Q: A methionine juts from a helix at this site on adenylate kinase from Candidatus Aminicenantes bacterium.

The target reads: MRVILLGPPGGGKGTQGELIEKKYGFPKISTGDLLRREVQEKTTLGEMAKAEMNQGELVKDDIVIEMIKHKIFQPDCKRGYILDGFPRNVGQARRLEEIEEKRQEIVIDIHLSEQTLIQRLSARRICSSCGAIYNLLARNPRKEGTCDICGSELIQREDDVPEVIKERLKVYHEQTEALIDYYSRKKVYFRIDGEGKVETISKNIYSILDREIAKSRVMEAAR

The starting minibinder reads: GRSREEIEELMRFIEFELFLGFDEDDFDSEEQEEREEREILRLLEELREAIDRRDREAFIELLFQAAGRLDYETLEEIAERFLDLFR

Structure prediction before any mutation:
């Protein structure tokens, strides 16, 4: 099984990917972590990726695709794997189908309202003096606007303001629209309400995965 | 100048994205959480040192070290902004 995770930045995609990995034993494959490992281990692909960035270019899709191909054919991916951060567009999705045509595919899109995303992404506060970090939705200071450690003012970073966050979300949605349409036409796309508690979201994801696994087993038995 | 302002904006963006993932993570222990926080702070300090001395190769190396903590789209945006600054 191939599980593809879609979701905006700050939407909880990483957390849900880890929970799916723990429950089903499917390795979570993030393109960032593949890049990190390949470069750290000085593989041919890692050296190529580093050389491109040193030359002023982004890492080519072909390099990333080859890293994914090498990983998904490892023994630990035989039963399934989770892709986080790939594919990002229809071209990449088609390349993935060419690599492993017969694998059952499920796309989980963790959806959140713009308002919720702005609230999450703008909740960080940082002490202006000592650098202590707070999150108004989790690690709140005892006194509003004041560092618990040194009493100095807590500030919001310039990039945490709603206007910057809105632009980031716009780019995400523009890049993802065609990809959602592609997987919807294949009837493998499932949108999950990302509002609420992590446990509630994960239960909804498990319901879909268990149902789709059961369908696949019935189809194989019927031949 | 303008280049310095853009550098500060980039470093704030990187800090935001690294701690966004940290704040969303569910750690097995306080010790694991503290180690991860120290690693993020180390990466941020070293990234700032590399960019301050205009050490492009060191910055790219550190960016790849941080890649596992970032969405790929975010990593690509950081790389684009960084490369534009020192092209």
């Amino acid at each position: 099984m191939r599980v593809i995770l879609l979701g905006p930045p700050g939407g909880g995609k990483g957390t849900q990917g880890e929970l799916i990995e723990k429950k089903y034993g499917f390795p979570k494959i993030s393109t960032g972590d593949l890049l990190r490992r390949e470069v750290q281990e000085k593989t041919t692909l890692g050296e190529m990726a580093k050389a491109e960035m040193n030359q002023g270019e982004l890492v080519k899709d072909d390099i990333v695709i080859e890293m994914i191909k090498h990983k998904i054919f490892q023994p630990d991916c035989k039963r399934g794997y989770i892709l986080d951060g790939f594919p990002r567009n229809v071209g990449q999705a088609r390349r993935l189908e060419e690599i492993e045509e017969k694998r059952q595919e499920i796309v989980i899109d963790i959806h959140l309202s713009e308002q919720t995303l702005i609230q999450r992404l703008s909740a960080r506060r940082i002490c202006s003096s000592c650098g202590a970090i707070y999150n108004l939705l989790a690690r709140n200071p005892r006194k509003e606007g004041t560092c618990d450690i040194c009493g100095s003012e807590l500030i919001q970073r310039e990039d945490d303001v709603p206007e910057v966050i809105k632009e980031r979300l716009k780019v995400y949605h523009e890049q993802t629209e065609a990809l959602i349409d592609y997987y919807s036409r294949k009837k493998v796309y499932f949108r999950i309400d990302g509002e609420g508690k992590v446990e509630t979201i994960s239960k909804n994801i498990y319901s879909i995965l268990d149902r789709e696994i059961a369908k696949s087993r019935v189809m194989e038995a019927a031949r | 100048g303008r280049s310095r302002e853009e550098i500060e904006e980039l470093m704030r963006f990187i800090e935001f994205e690294l701690f966004l993932g940290f704040d969303e993570d569910d750690f097995d222990s306080e010790e694991q959480e503290e180690r991860e926080e120290r690693e993020i702070l180390r990466l941020l300090e070293e990234l700032r040192e590399a960019i301050d001395r205009r050490d492009r190769e060191a910055f790219i190396e550190l960016l790849f070290q941080a890649a596992g903590r970032l969405d790929y789209e975010t990593l690509e945006e950081i790389a684009e902004r960084f490369l534009d600054l020192f092209r």

How should I read the results?

A: All structures and binding effects are computed and would need confirming by experiment. Swaps are in the binder, and each mutant is built on and compared with the running best.

Q: Binder F19 contacts target R124 and I133, while E57 and G68 only graze the target. Would F19->H, E57->L and G68->L hurt binding?

A: Yes, they're predicted to hurt badly. No reliable bound arrangement emerges, so contacts can't explain it.

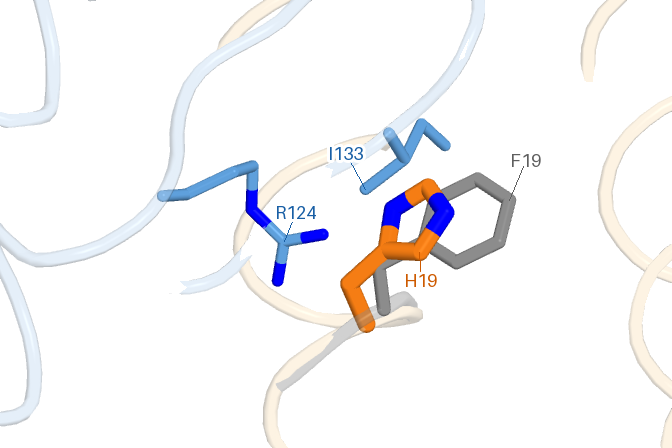
F19->H, overlaid on the earlier pose by target R124 and I133, with the old side chain gray, the new orange and the target blue. The close-ups each come from a single predicted structure, whose polar contacts are dashed; the text goes by what most predictions agree on, which may be fewer bonds.

Q: Binder F22 brushes target R139, and Y72 rests against target T31, L35, V64 and R88. What are F22->I and Y72->W likely to do to binding?

A: Likely diminish it. I22 finds no lasting partner, and W72 trades target L35 for D61, perhaps fitting that hydrophobic patch poorly.

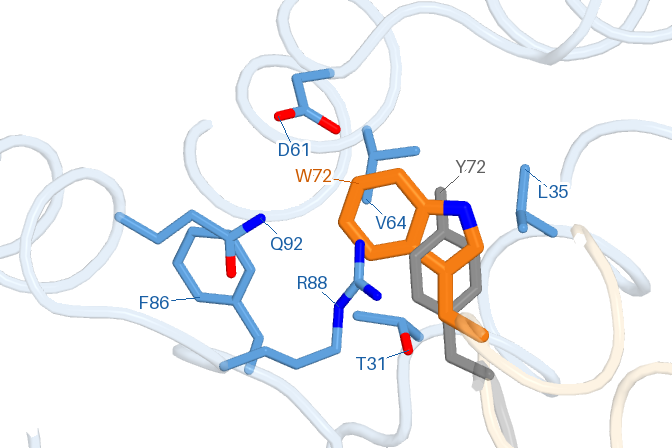
Y72->W near target T31, L35, D61 and V64.

Q: Binder E61 and E76 form salt bridges with target K50 and R88 respectively, and D71 sits near target D84. E61->I, D71->Y and E76->H: tighter, looser or the same?

A: Looser, by prediction. Y71 reaches target P9, but that may not repay losing both bridges.

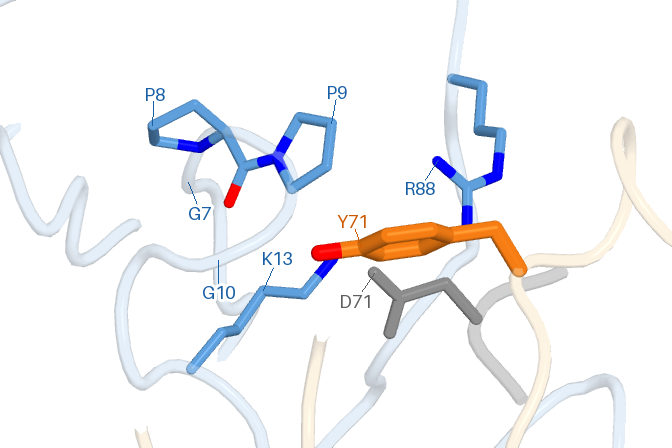
D71->Y near target P9 and R88.

Q: Binder Y72 touches target T31, L35, V64 and R88, and A79 skims target M53 and L58. Would Y72->W with A79->L hurt?

A: Yes, it's predicted to. L79 meets target M53, but W72 loses target T31 and V64. Both tryptophan mutants fare worse, suggesting the ring is too bulky.

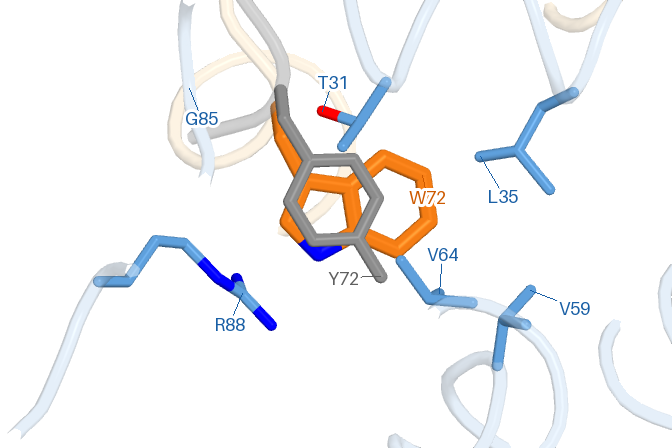
Y72->W near target L35, V59 and R88.

Q: Binder R12 lies against target R157, and F16 contacts target L121, D160 and R124. What should R12->M and F16->L do?

A: Likely diminish binding. M12 keeps its partner, but L16 hardly reaches target L121 and R124, possibly leaving the ring's space unfilled.

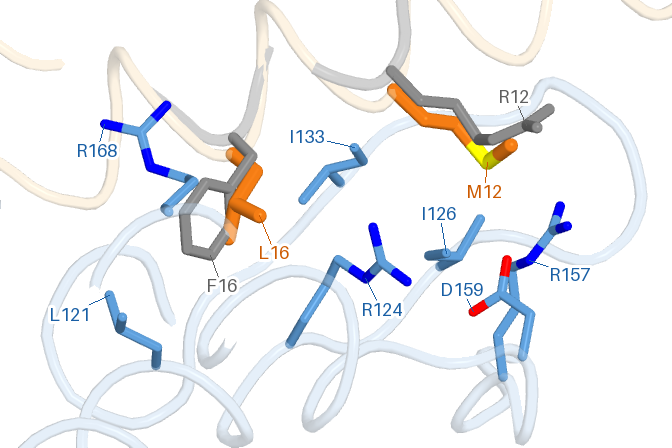
F16->L and R12->M near target L121, R124 and R157.

Q: Binder F16 has those same partners, and E37 grazes target R139. Your verdict on F16->M with E37->T?

A: Looser, as modelled. T37 hydrogen-bonds to target G131's backbone, while M16 moves to target D159, V164 and R168. Again, losing the ring's contact with target L121 may matter.

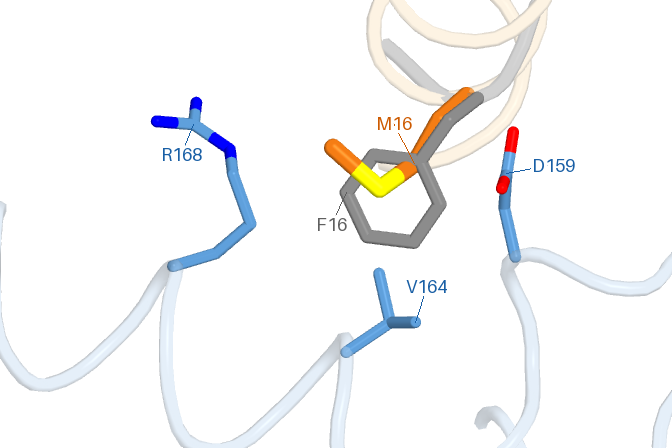
F16->M near target D159, V164 and R168, with the old binder overlaid on the new pose.

Q: Binder F19 touches target R124 and I133, and I60 touches target M53 and N54. Would F19->E with I60->V hurt?

A: No, likely no real effect. E19 forms salt bridges with target R124 and R157, and V60 keeps the same partners. The new bridges may just offset lost hydrophobic bulk.

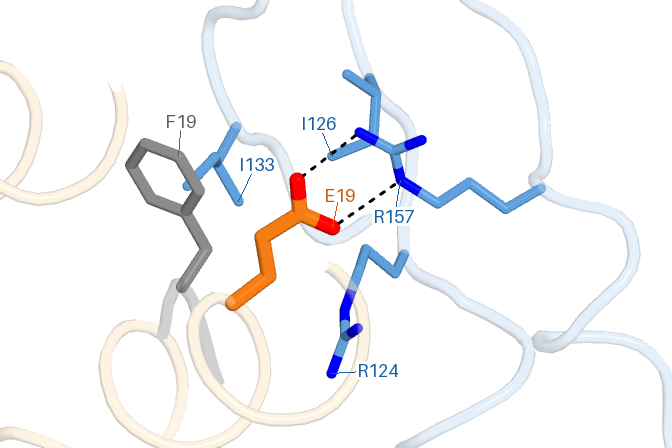
F19->E near target R124, I133 and R157.

Q: Binder F19 still sits by target R124 and I133, while E76 touches target L58 and pairs with R88. What do you expect from F19->E with E76->N?

A: They likely enhance binding, and this becomes the running best. E19 pairs with target R157, and N76 hydrogen-bonds to target V59's backbone. A short amide plausibly suits that exposed backbone, though neither swap appears alone.

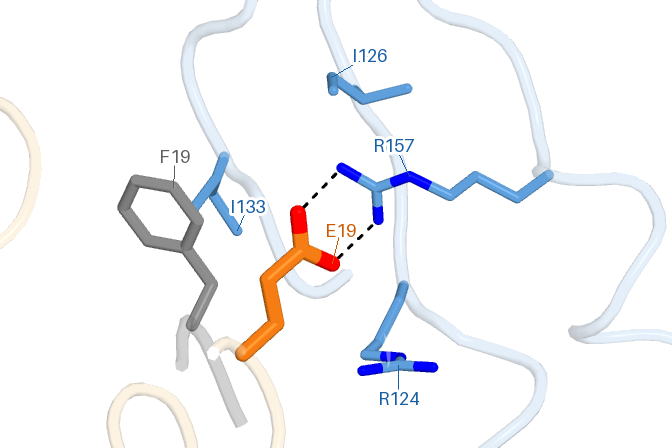
F19->E near target I133 and R157.

Q: Binder E9 has no regular partner, and N76 contacts target L58 and V59. What's the verdict on E9->Y with N76->Y?

A: Much looser, by prediction. Y9 stays out of contact, and Y76 keeps only target L58. Losing the backbone hydrogen bond is a plausible cause.

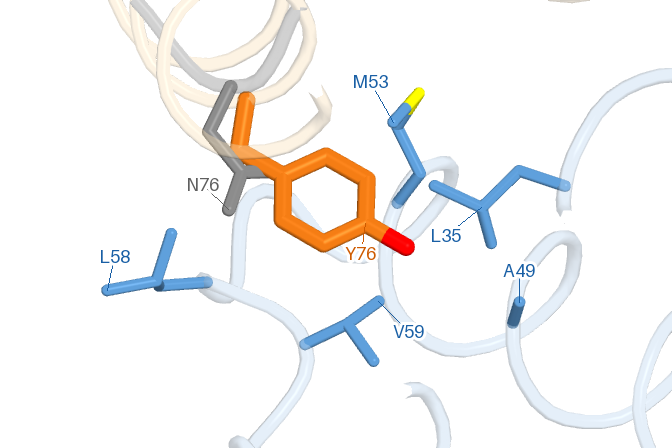
N76->Y near target L58 and V59.

Q: Binder L41 touches target G131, and F64 nestles among target L35, V39, A49, K50, M53 and V59. Would L41->I with F64->I hurt?

A: Yes, severely, the predictions say. The binder shifts, I41 makes only glancing contact, and I64 reaches just target R36, V39 and M53. Isoleucine probably can't fill this hydrophobic pocket.

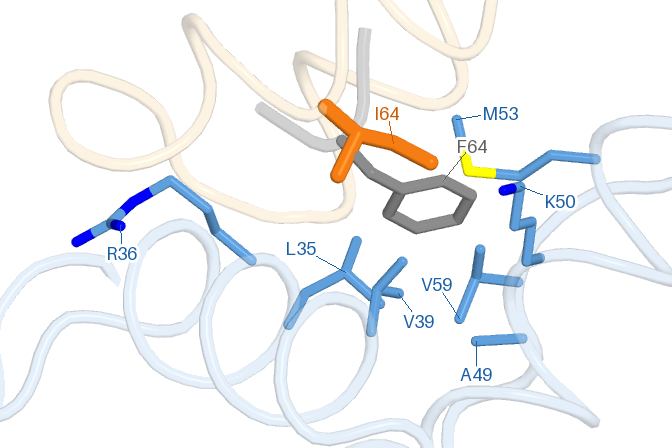
F64->I near target L35, V39 and M53.

Q: Binder E19 touches target I133 and pairs with R157, and L41 touches target G131. What are E19->Q and L41->M likely to do?

A: Likely nothing much. Q19 lies against target R124 and I133, and M41 keeps its partner. The salt bridge goes, so that charge seems dispensable.

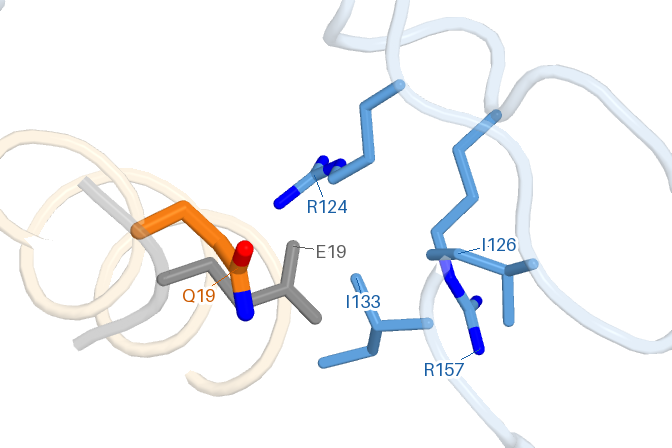
E19->Q near target R124, I133 and R157.

Q: Binder F64 fills the pocket by target L35 and M53, and L70 brushes target G32. F64->E with L70->M: tighter, looser or the same?

A: Far looser, as computed, with no dependable placement on the target. Burying a charge among hydrophobic side chains would be costly, which points to E64.

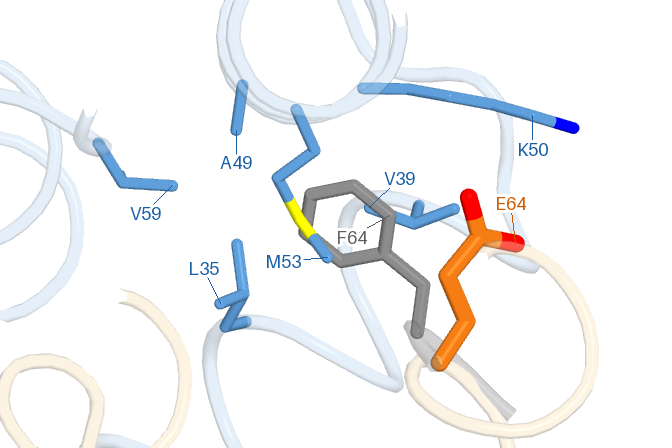
F64->E near target L35, V39 and M53.

Q: Binder L70 brushes target G32, and Y72 now contacts target T31, L35, D61, V64 and Q92. Would L70->M with Y72->V hurt?

A: No, they should help, actually, and both join the running best. M70 remains peripheral. V72 keeps a backbone hydrogen bond to target T31 and nestles against target L35, V59 and V64. A compact hydrophobe may fit better, though the credit is shared.

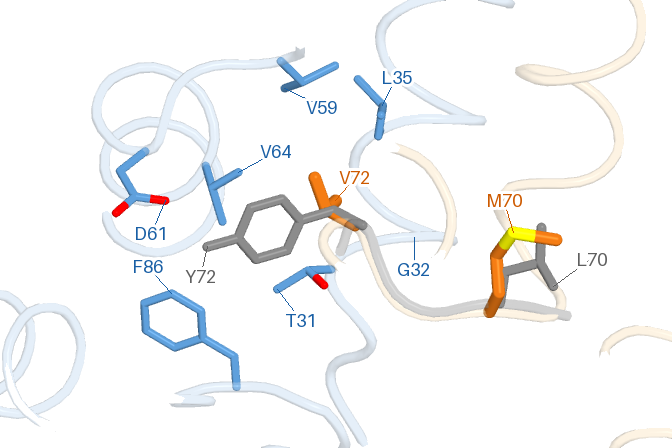
Y72->V and L70->M near target T31, G32, L35 and V59.

Q: Binder D23 contacts target N135 and R139, E33 pairs with target R139, and A79 touches target M53. What should D23->E, E33->R and A79->F do?

A: Likely enhance binding, and all are carried forward. E23 keeps a hydrogen bond to target N135 and reaches R124, while F79 spreads across target M53, G56 and L58. That added coverage may outweigh placing R33 beside the like-charged target R139.

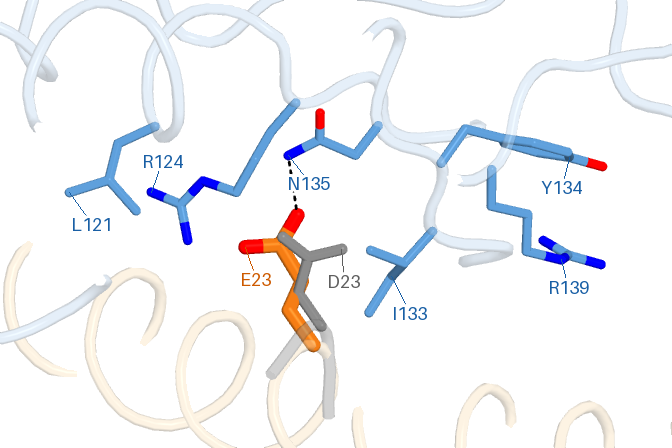
D23->E near target R124, N135 and R139.

Q: Binder T74 skims target R88, and L75 rests against target L35 and M53. Your verdict on T74->E with L75->I?

A: About the same, by prediction, so the running best stands. E74 gains a salt bridge to target R88, while I75 loosens its contacts. The two may cancel.

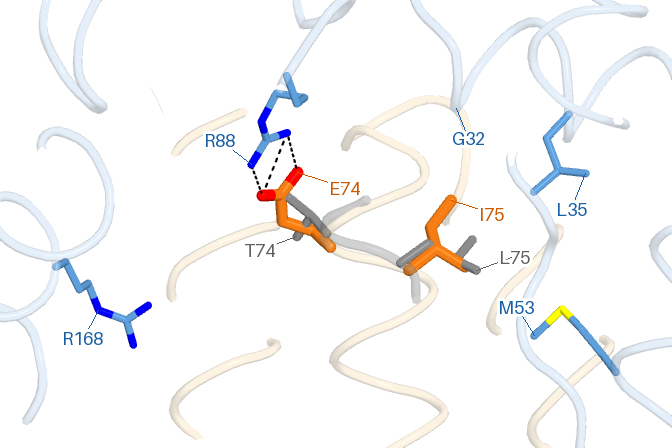
L75->I and T74->E near target L35, M53 and R88.

Q: Binder R56 grazes target M53 through G56, and A67 touches target G32 and R36. Would R56->M with A67->M hurt?

A: Yes, it's predicted to hurt. M56 meets target N54 and M67 keeps the same partners, but binder M70 loses its backbone hydrogen bond to target G32. The longer side chain at 67 may crowd that spot.

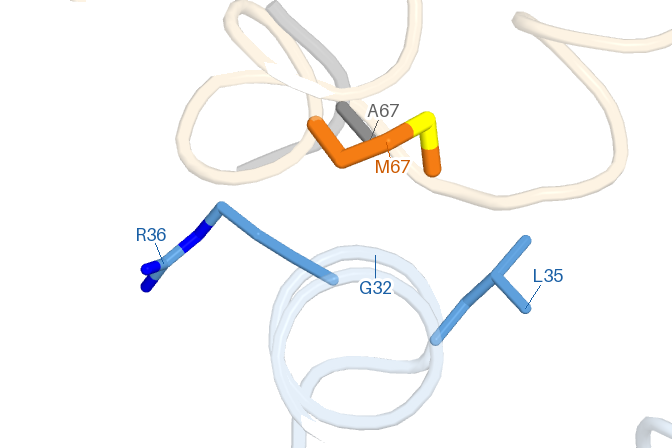
A67->M near target G32, L35 and R36.

Q: Which design comes out best overall?

A: The one carrying F19->E, D23->E, E33->R, L70->M, Y72->V, E76->N and A79->F. It is predicted to bind far better than the start, with a confidently modelled interface.

Its sequence is: GRSREEIEELMRFIEFELELGFEEDDFDSEEQREREEREILRLLEELREAIDRRDREAFIELLFQAAGRMDVETLNEIFERFLDLFR

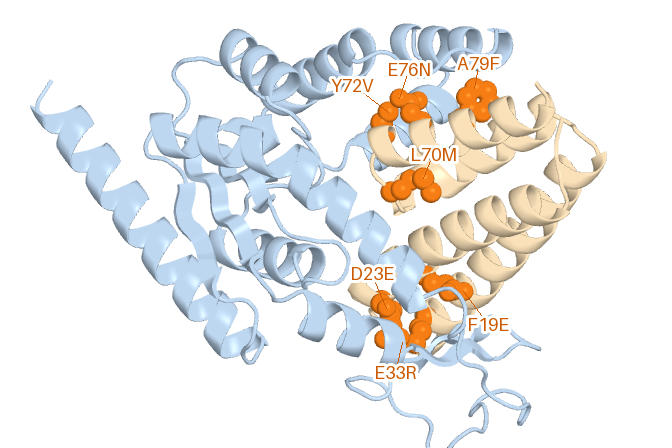
The final complex, with the target pale blue, the binder pale orange and changed side chains as orange spheres.

Q: What does this target want from a binder?

A: The predictions favor hydrophobic side chains sized to the surface around target L35 and M53: phenylalanine at binder 64 and 79, compact valine at 72 and small alanine at 67. They also favor asparagine at binder 76, bonding to target V59's backbone. Across the site, they favor binder F16 against target L121 and R168, and E23 by target R124 and N135, while binder 19 accepts glutamate or glutamine.

They argue against charge or a smaller side chain at binder 64, replacing the ring at 16, tryptophan at 72 and rings at 76. Extra salt bridges don't reliably improve predicted binding. Since the swaps come in groups, each single-position preference remains an inference.